# Designing a minibinder for a Flavobacteriaceae IPExxxVDY family protein

The target was an IPExxxVDY family protein from Flavobacteriaceae.

Target sequence: MQILEESYEEEFALVGIYTNLEDYALAYALNESLRLHLRKAETDLVFSSEVIYPYFEWKDEMYDREWSLLINSCITTHQSASGNLFPEEPSFSNHLLVPEYKEVNFLLKVEPEALDAELLLKIKSIPKVIAAYVIETTKLKSKHNLIF

Starting minibinder: QEAELRRRYRRRFSPEQLEFLEELRRYFTESEIEEYFDAGDPSFYALIERMYEEFLRARRERQ

Folding the sequences together gives this model.
Amino acid sequence: MQILEESYEEEFALVGIYTNLEDYALAYALNESLRLHLRKAETDLVFSSEVIYPYFEWKDEMYDREWSLLINSCITTHQSASGNLFPEEPSFSNHLLVPEYKEVNFLLKVEPEALDAELLLKIKSIPKVIAAYVIETTKLKSKHNLIF
Amino acid sequence: QEAELRRRYRRRFSPEQLEFLEELRRYFTESEIEEYFDAGDPSFYALIERMYEEFLRARRERQ
Repeated sequence: MQILEESYEEEFALVGIYTNLEDYALAYALNESLRLHLRKAETDLVFSSEVIYPYFEWKDEMYDREWSLLINSCITTHQSASGNLFPEEPSFSNHLLVPEYKEVNFLLKVEPEALDAELLLKIKSIPKVIAAYVIETTKLKSKHNLIF
Repeated sequence: QEAELRRRYRRRFSPEQLEFLEELRRYFTESEIEEYFDAGDPSFYALIERMYEEFLRARRERQ
């Protein structure tokens, strides 16, 4: 009899961040505040030809951890084909990595889980970070978007 | 065009400048650097200036 053991293989912590900072500025601020070495990933996260997410990453070999800074939304533009004489109004689609938390524009992932209260306080103290909070991953229906 | 690339690439950056450009590429693609530099965005320049000051400070501490 074969026992199928498809348990949760790796746990990661996830912090949702809302800020007006650009991704590169947030990455720099996180490196400074948390002493990380985030670097723009050489390969984007590709879900389709239109849904592509640049991100920052760092594999901490000393502690066997991987950090990722992800952009929660990817906006694509669609133009309606029309033969009329008036300008077409473009339409937009917003593709979210974590649709359950559309209010955050960034996600900080650390794998395996290594989040504590001090780390969250440091994130909240970054200038121009408006909100930051832990996203509980056990109930997250979109969790598969964050495994790559 | 080729002439533009040669001018930028053949500007003969010092070893210090080349090291700093590598630090910039941690956060930006090459095309993003070109775009933001040409746009003259004050927020971009403010960050670059801060990064450069920290880069110089860190380099002196290593030496």

Nothing was measured in the lab: the structures and all effects on binding are a model's predictions.

## Around the target's Y24, Y28 and K40

The first mutant combined F28->I, E32->V and E54->D, and ranked lower than the starting design, which served as the template. In that design, the binder's loop residue F28 lay against the target's Y24, its E32 in helix 3 formed a salt bridge with the target's K40, and its E54 in helix 4 grazed the target's Y28. The mutant could not be placed with confidence. Valine cannot form a salt bridge, which may have contributed.

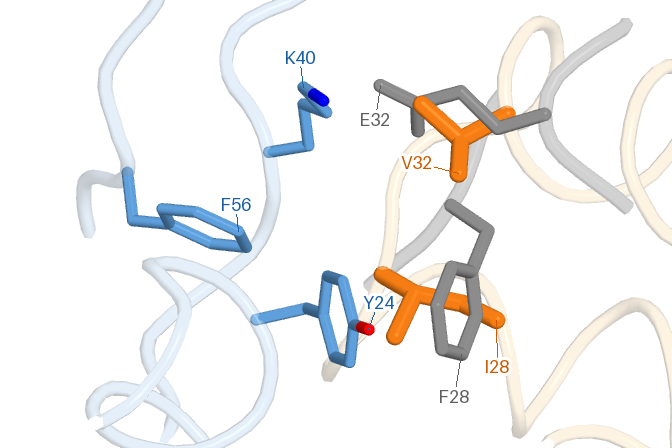
F28->I and E32->V overlaid on the template's pose near the target's Y24, K40 and F56, with old side chains gray, new ones orange and target residues blue. Here and below, any dashes link polar atoms that lie close in one sampled model; only those that persist from model to model count as bonds in the text.

With T29->L and E54->L, the predicted effect was negative. The binder's loop residue T29 had rested against the target's K40. Both mutations replaced polar side chains with greasy ones, but with no reliable pose, neither could be singled out.

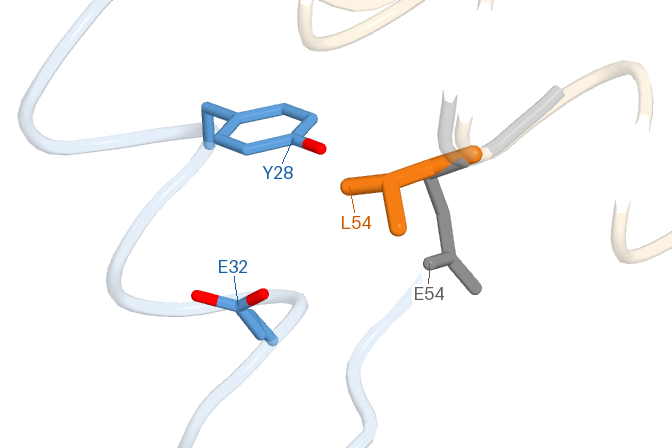
E54->L overlaid on the template's pose, with the target's Y28 and E32.

R26->I with M51->A was predicted to be deleterious. In helix 2, the binder's R26 had leaned on the target's L38 and R39, despite sharing the latter's positive charge, and made a backbone hydrogen bond with K40. The binder's M51, in helix 4, had covered the target's Y28. The mutant's placement was uncertain, perhaps because alanine offers that ring so little surface.

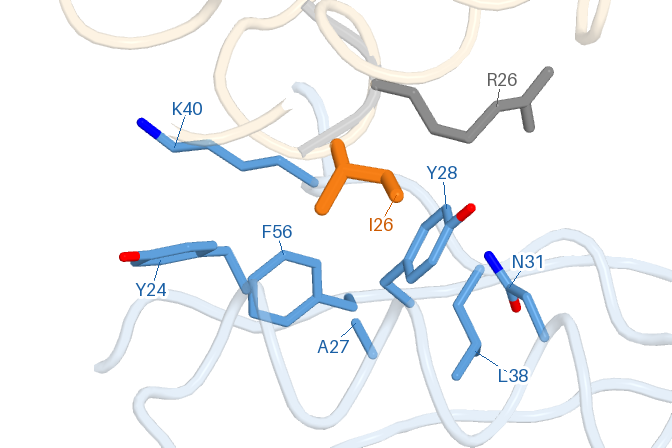
R26->I with target residues including N31, L38 and K40.

## Helix 2 and the target's L38–K40 loop

E22->L, R25->W and E32->D together came out behind in the prediction. In helix 2, the binder's E22 had no lasting target contact, and R25 only brushed the target's R39. No dependable pose emerged. Aspartate keeps glutamate's charge but is a carbon shorter, so it may have reached the target's K40 less easily.

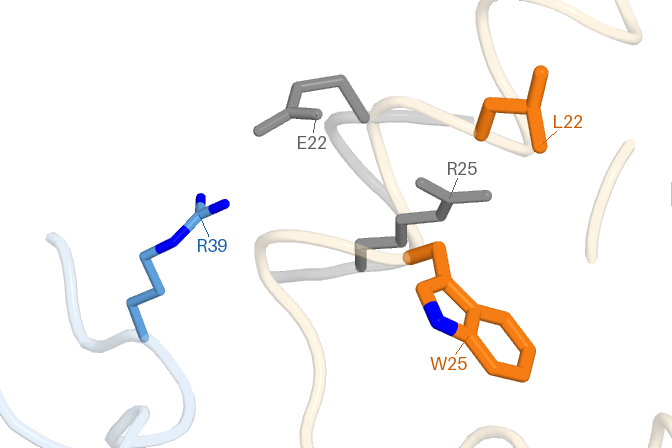
R25->W and E22->L overlaid on the template's pose beside the target's R39.

Predicted affinity was lower for E22->A, R26->Y and E32->Q, and the binding mode was unresolved. Tyrosine brought a rigid ring to the position beside the target's loop, while glutamine kept the length of the binder's E32 but removed the charge that paired with the target's K40. Either could have mattered.

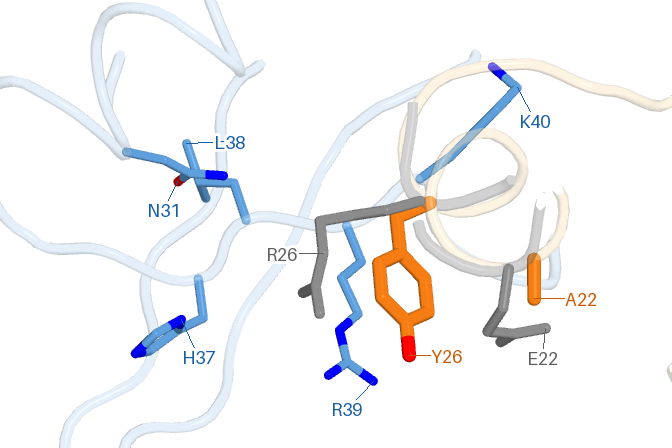
R26->Y and E22->A near the target's N31 and H37–K40.

The mutant carrying Y27->I, L47->F and M51->Q ranked lower. The binder's Y27, in helix 2, had nestled against the target's A27, Y28 and F56 and hydrogen-bonded to N31. Its L47, in helix 4, had spanned the target's Y24, A25 and Y28. The model found no convincing arrangement for the mutant. Isoleucine has neither tyrosine's ring nor its hydroxyl, and glutamine is a more polar neighbor for the target's Y28 than methionine.

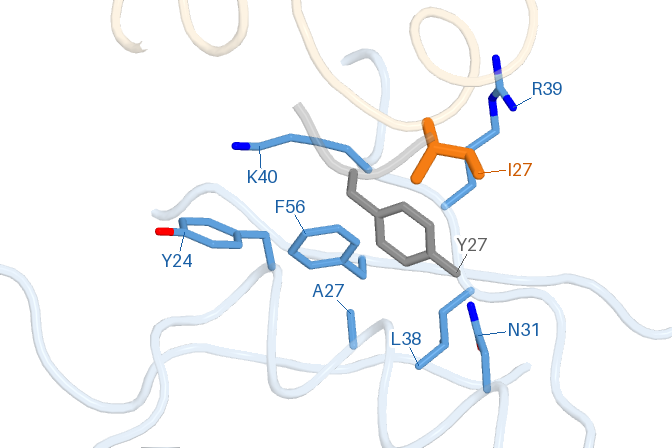
Y27->I overlaid on the template's pose, with target residues including A27, N31 and F56.

## The target's helical face and neighboring loop

F28->V, Y36->F and M51->I were jointly predicted to be deleterious. The binder's Y36, in helix 3, had joined F28 against the target's Y24. All the replacements were hydrophobic, yet the pose was uncertain. Shape may have mattered, since valine and isoleucine branch near the backbone and reach less far than the side chains they replaced.

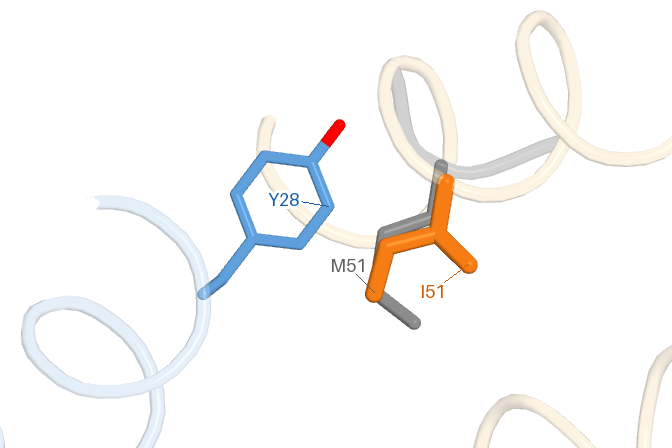
M51->I beside the target's Y28.

The predicted effect of R25->G, R26->Y and E54->Q was negative, with no trustworthy pose. This mutant removed neighboring arginines near the target's R39, so simply reducing positive charge there was not enough. Glycine may also have loosened helix 2, whose backbone hydrogen-bonded to the target's K40.

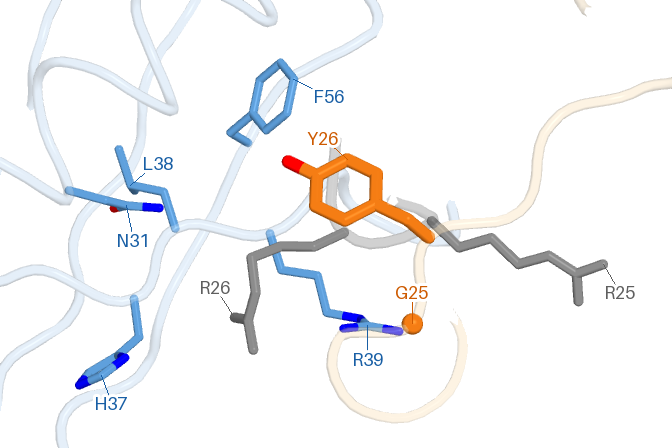
R26->Y and R25->G overlaid on the template's pose near the target's N31, H37–R39 and F56.

Y36->K, L47->F and E54->N came out far ahead in the prediction, and this mutant became the template. The binder's K36 still lay against the target's Y24, as lysine's long hydrocarbon stem allows. F47 kept leucine's contacts with the target's Y24, A25 and Y28, now with a broader, aromatic surface. N54 hydrogen-bonded to the target's Y28, which glutamate had only grazed.

Aromatic packing and the new bond are both plausible contributors. No mutation was isolated, however, and L47->F had already appeared in a lower-ranking combination.

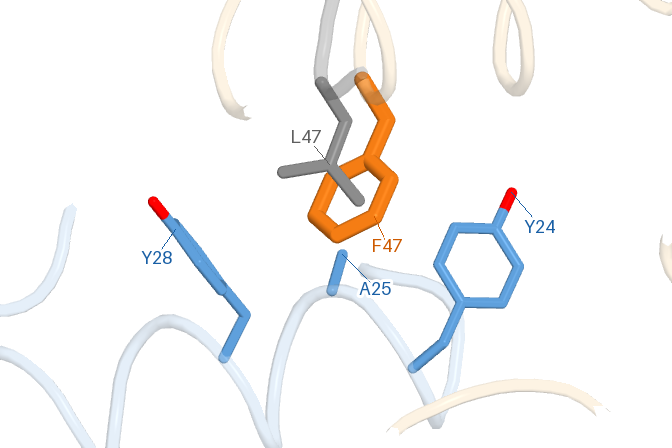
L47->F against the target's Y24, A25 and Y28.

F44->L with N54->D was predicted to be neutral, so the template was kept. In helix 4, the binder's L44 sat against the target's Y24 more fully than phenylalanine had. D54 preserved the hydrogen bond to the target's Y28 but put a negative charge near the target's E32. Closer packing and repulsion may have cancelled, or neither may have mattered much.

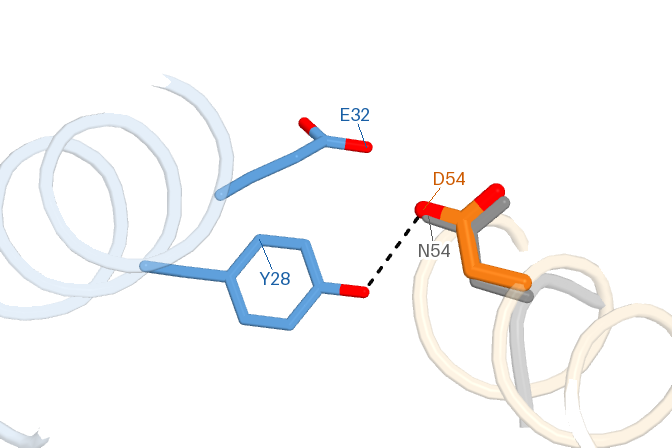
N54->D with the target's Y28 and E32.

## The site between the target's helix, loop and strand

Predicted affinity was far lower with Y27->F, F28->N and K36->I, and the model could no longer settle on a pose. Phenylalanine lacks the hydroxyl that probably linked the binder's Y27 to the target's N31. The other mutations both altered the packing around the target's Y24, one by introducing a small polar residue, so the hydroxyl alone could not be blamed.

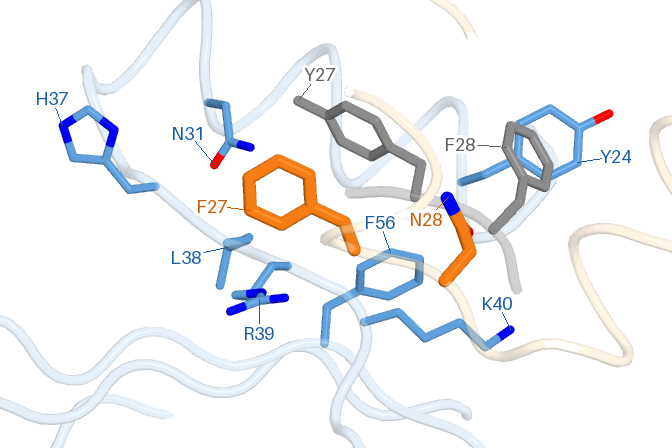
Y27->F and F28->N overlaid on the template's pose, with target residues including Y24, N31 and F56.

Y27->W, F44->Y and F47->V ranked far lower, with no well-defined complex. Tryptophan may have been too bulky for the site by the target's A27, Y28 and F56, and valine too small to span the target's Y24, A25 and Y28. The binder's F44 had been only a marginal contact.

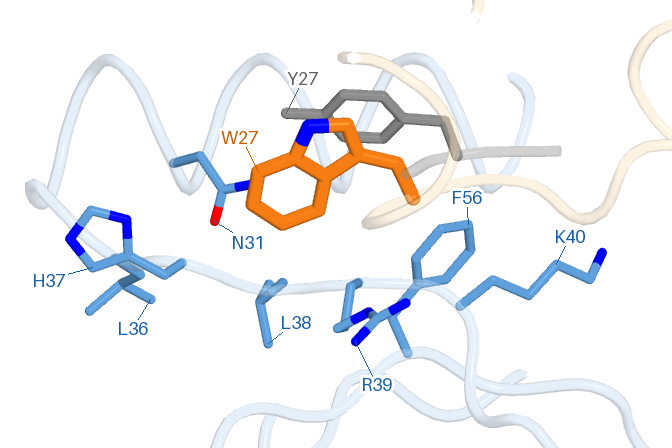
Y27->W overlaid on the template's pose near the target's N31, L36–K40 and F56.

R26->I with A58->E was predicted to be beneficial, and both were carried into the template. Like arginine, the binder's I26 rested on the target's R39 and made the backbone hydrogen bond with K40. E58, in helix 4, had no persistent target contact, nor had alanine.

The unchanged contacts do not explain the gain, though a neutral side chain may be a more comfortable neighbor for the target's R39. The earlier negative result for R26->I could have reflected its partner, M51->A, or the different template.

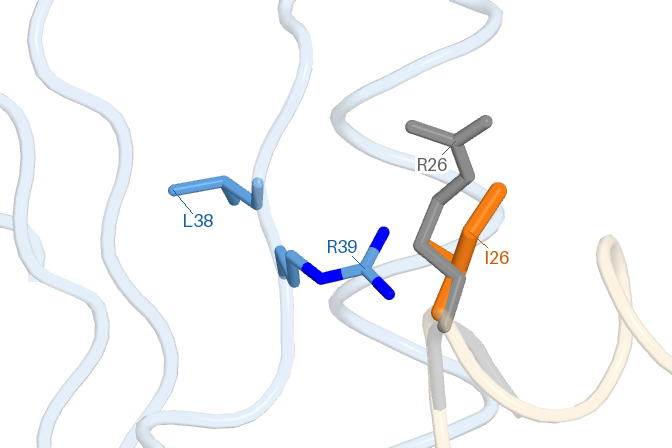
R26->I beside the target's L38 and R39.

## The side chains surrounding the target's Y24

F28->W and E32->V came out far behind in the prediction. The binder's W28 still touched the target's Y24, but V32 lost the salt bridge to the target's K40 and made no stable contact in its place. That loss is the most visible explanation and fits the earlier mutants at this position, although tryptophan's bulk may also have cost something.

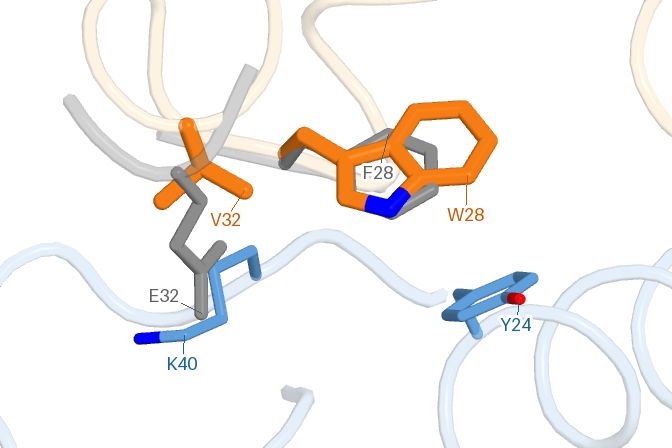
F28->W and E32->V with the target's Y24 and K40.

For Q17->A, K36->R and F44->L, the predicted effect was negative. The binder's position 17, in helix 2, stayed clear of the target. R36 lay on the target's Y24 as lysine had, and L44 made fuller contact with that ring than phenylalanine. Nothing in these contacts accounts for the drop.

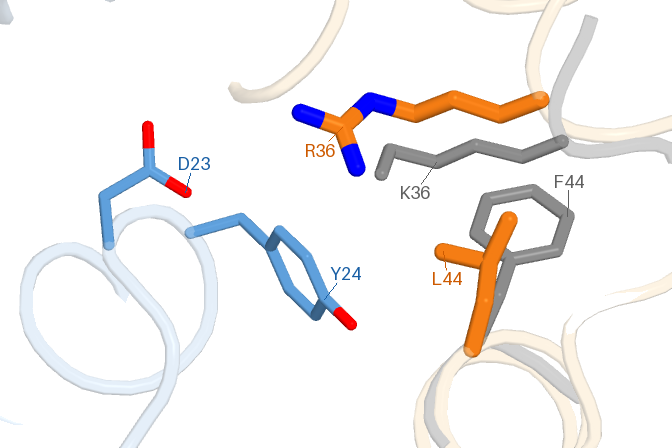
K36->R and F44->L near the target's D23 and Y24.

P15->G, F28->L and S43->A ranked higher, making this mutant the template. The binder's position 15, in helix 2, remained out of contact, and position 43, in helix 4, still only skimmed the target's Y24. L28 kept phenylalanine's contact with that ring.

Next door, the binder's Y27 now also reached the target's Y24, and T29 regained the contact with the target's K40 seen at the start. The smaller leucine may have let its neighbors settle closer, but the other mutations could also have adjusted the fold.

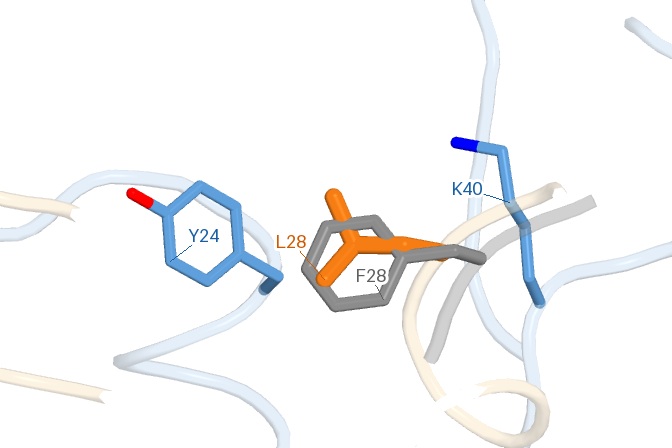
F28->L with the target's Y24 and K40.

Y27->V, K36->L and D41->V were predicted to be strongly deleterious, leaving the placement in doubt. The binder's K36 had lain on the target's Y24, and its loop residue D41 had just brushed it. Valine at position 27 could not hydrogen-bond through its side chain to the target's N31, and was probably too short to reach across Y24, A27, Y28 and F56.

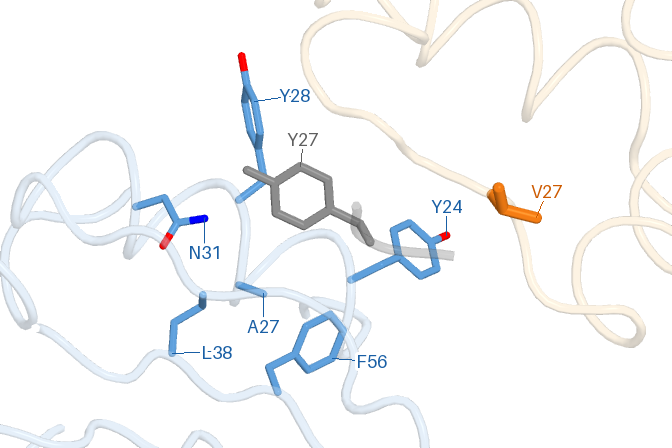
Y27->V overlaid on the template's pose among the target's Y24, A27, Y28, N31, L38 and F56.

## Helix 4 against the target's tyrosines

Predicted affinity was lower with Y9->L and F44->L. The binder's position 9, in helix 1, had no regular target contact before or after. In this template F44 sat against the target's Y24, whereas L44 made a backbone hydrogen bond to it, and the binder's T29 lost touch with the target's K40. The new bond evidently did not offset the other changes, which may have included poorer packing within the binder.

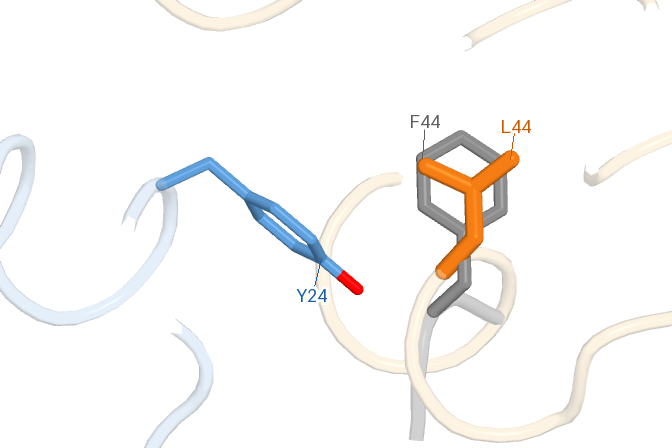
F44->L beside the target's Y24.

F47->Y, R50->F and M51->Y ranked far lower. The binder's Y47 kept the target's Y24 and A25 but lost Y28. The binder's R50, salt-bridged to the target's E32 in the starting design, barely reached it in this template, and F50 only grazed the target's Y28. Y51 stayed on that ring, while the binder's E58 came near the like-charged E32 of the target. The clustered aromatics may have crowded each other and shifted helix 4.

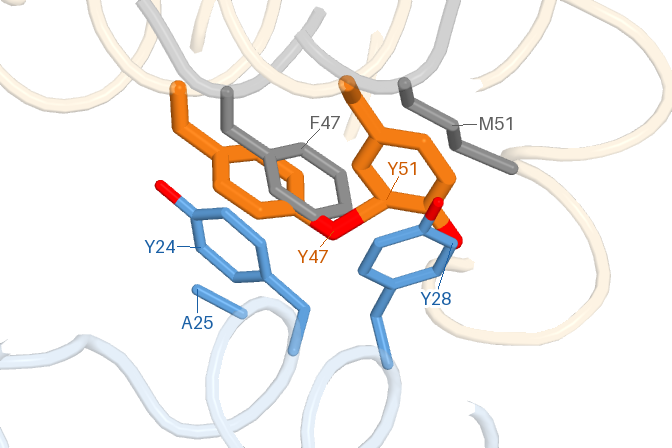
F47->Y and M51->Y with the target's Y24, A25 and Y28.

## The interface as a whole

The best design carried P15->G, R26->I, F28->L, Y36->K, S43->A, L47->F, E54->N and A58->E. It ranked far higher than the starting design, and its interface was predicted with confidence.

Final sequence: QEAELRRRYRRRFSGEQLEFLEELRIYLTESEIEEKFDAGDPAFYAFIERMYENFLRERRERQ

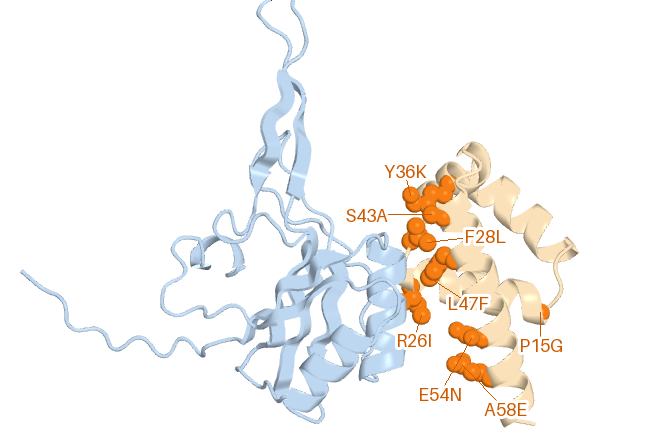
The final complex, with the target pale blue, the binder pale orange and side chains that differ from the start as orange spheres.

The predictions favored a binder that covered the target's helical Y24 and Y28 while holding its R39–K40 loop. Every mutant changed several residues, so these preferences are inferences.

At the center, they favored tyrosine at binder position 27, touching the target's Y24, A27, Y28 and F56 and hydrogen-bonding to N31. Phenylalanine at 47 spanned the target's Y24, A25 and Y28, with flexible methionine at 51 on Y28. Leucine at 28, lysine at 36 and phenylalanine at 44 surrounded the target's Y24. At 54, a short polar side chain suited the target: asparagine hydrogen-bonded to its Y28 and, in the final design, its E32.

Along the target's loop, the favored arrangement was neutral isoleucine at binder position 26, against R39 and backbone-bonded to K40, with threonine at 29 resting on K40 and glutamate at 32 forming the salt bridge.

The predictions argued against replacing the binder's Y27, E32 or M51, since every mutant that did so ranked lower. They also disfavored combinations that shrank position 47 to valine or crowded more aromatic rings around the target's Y28.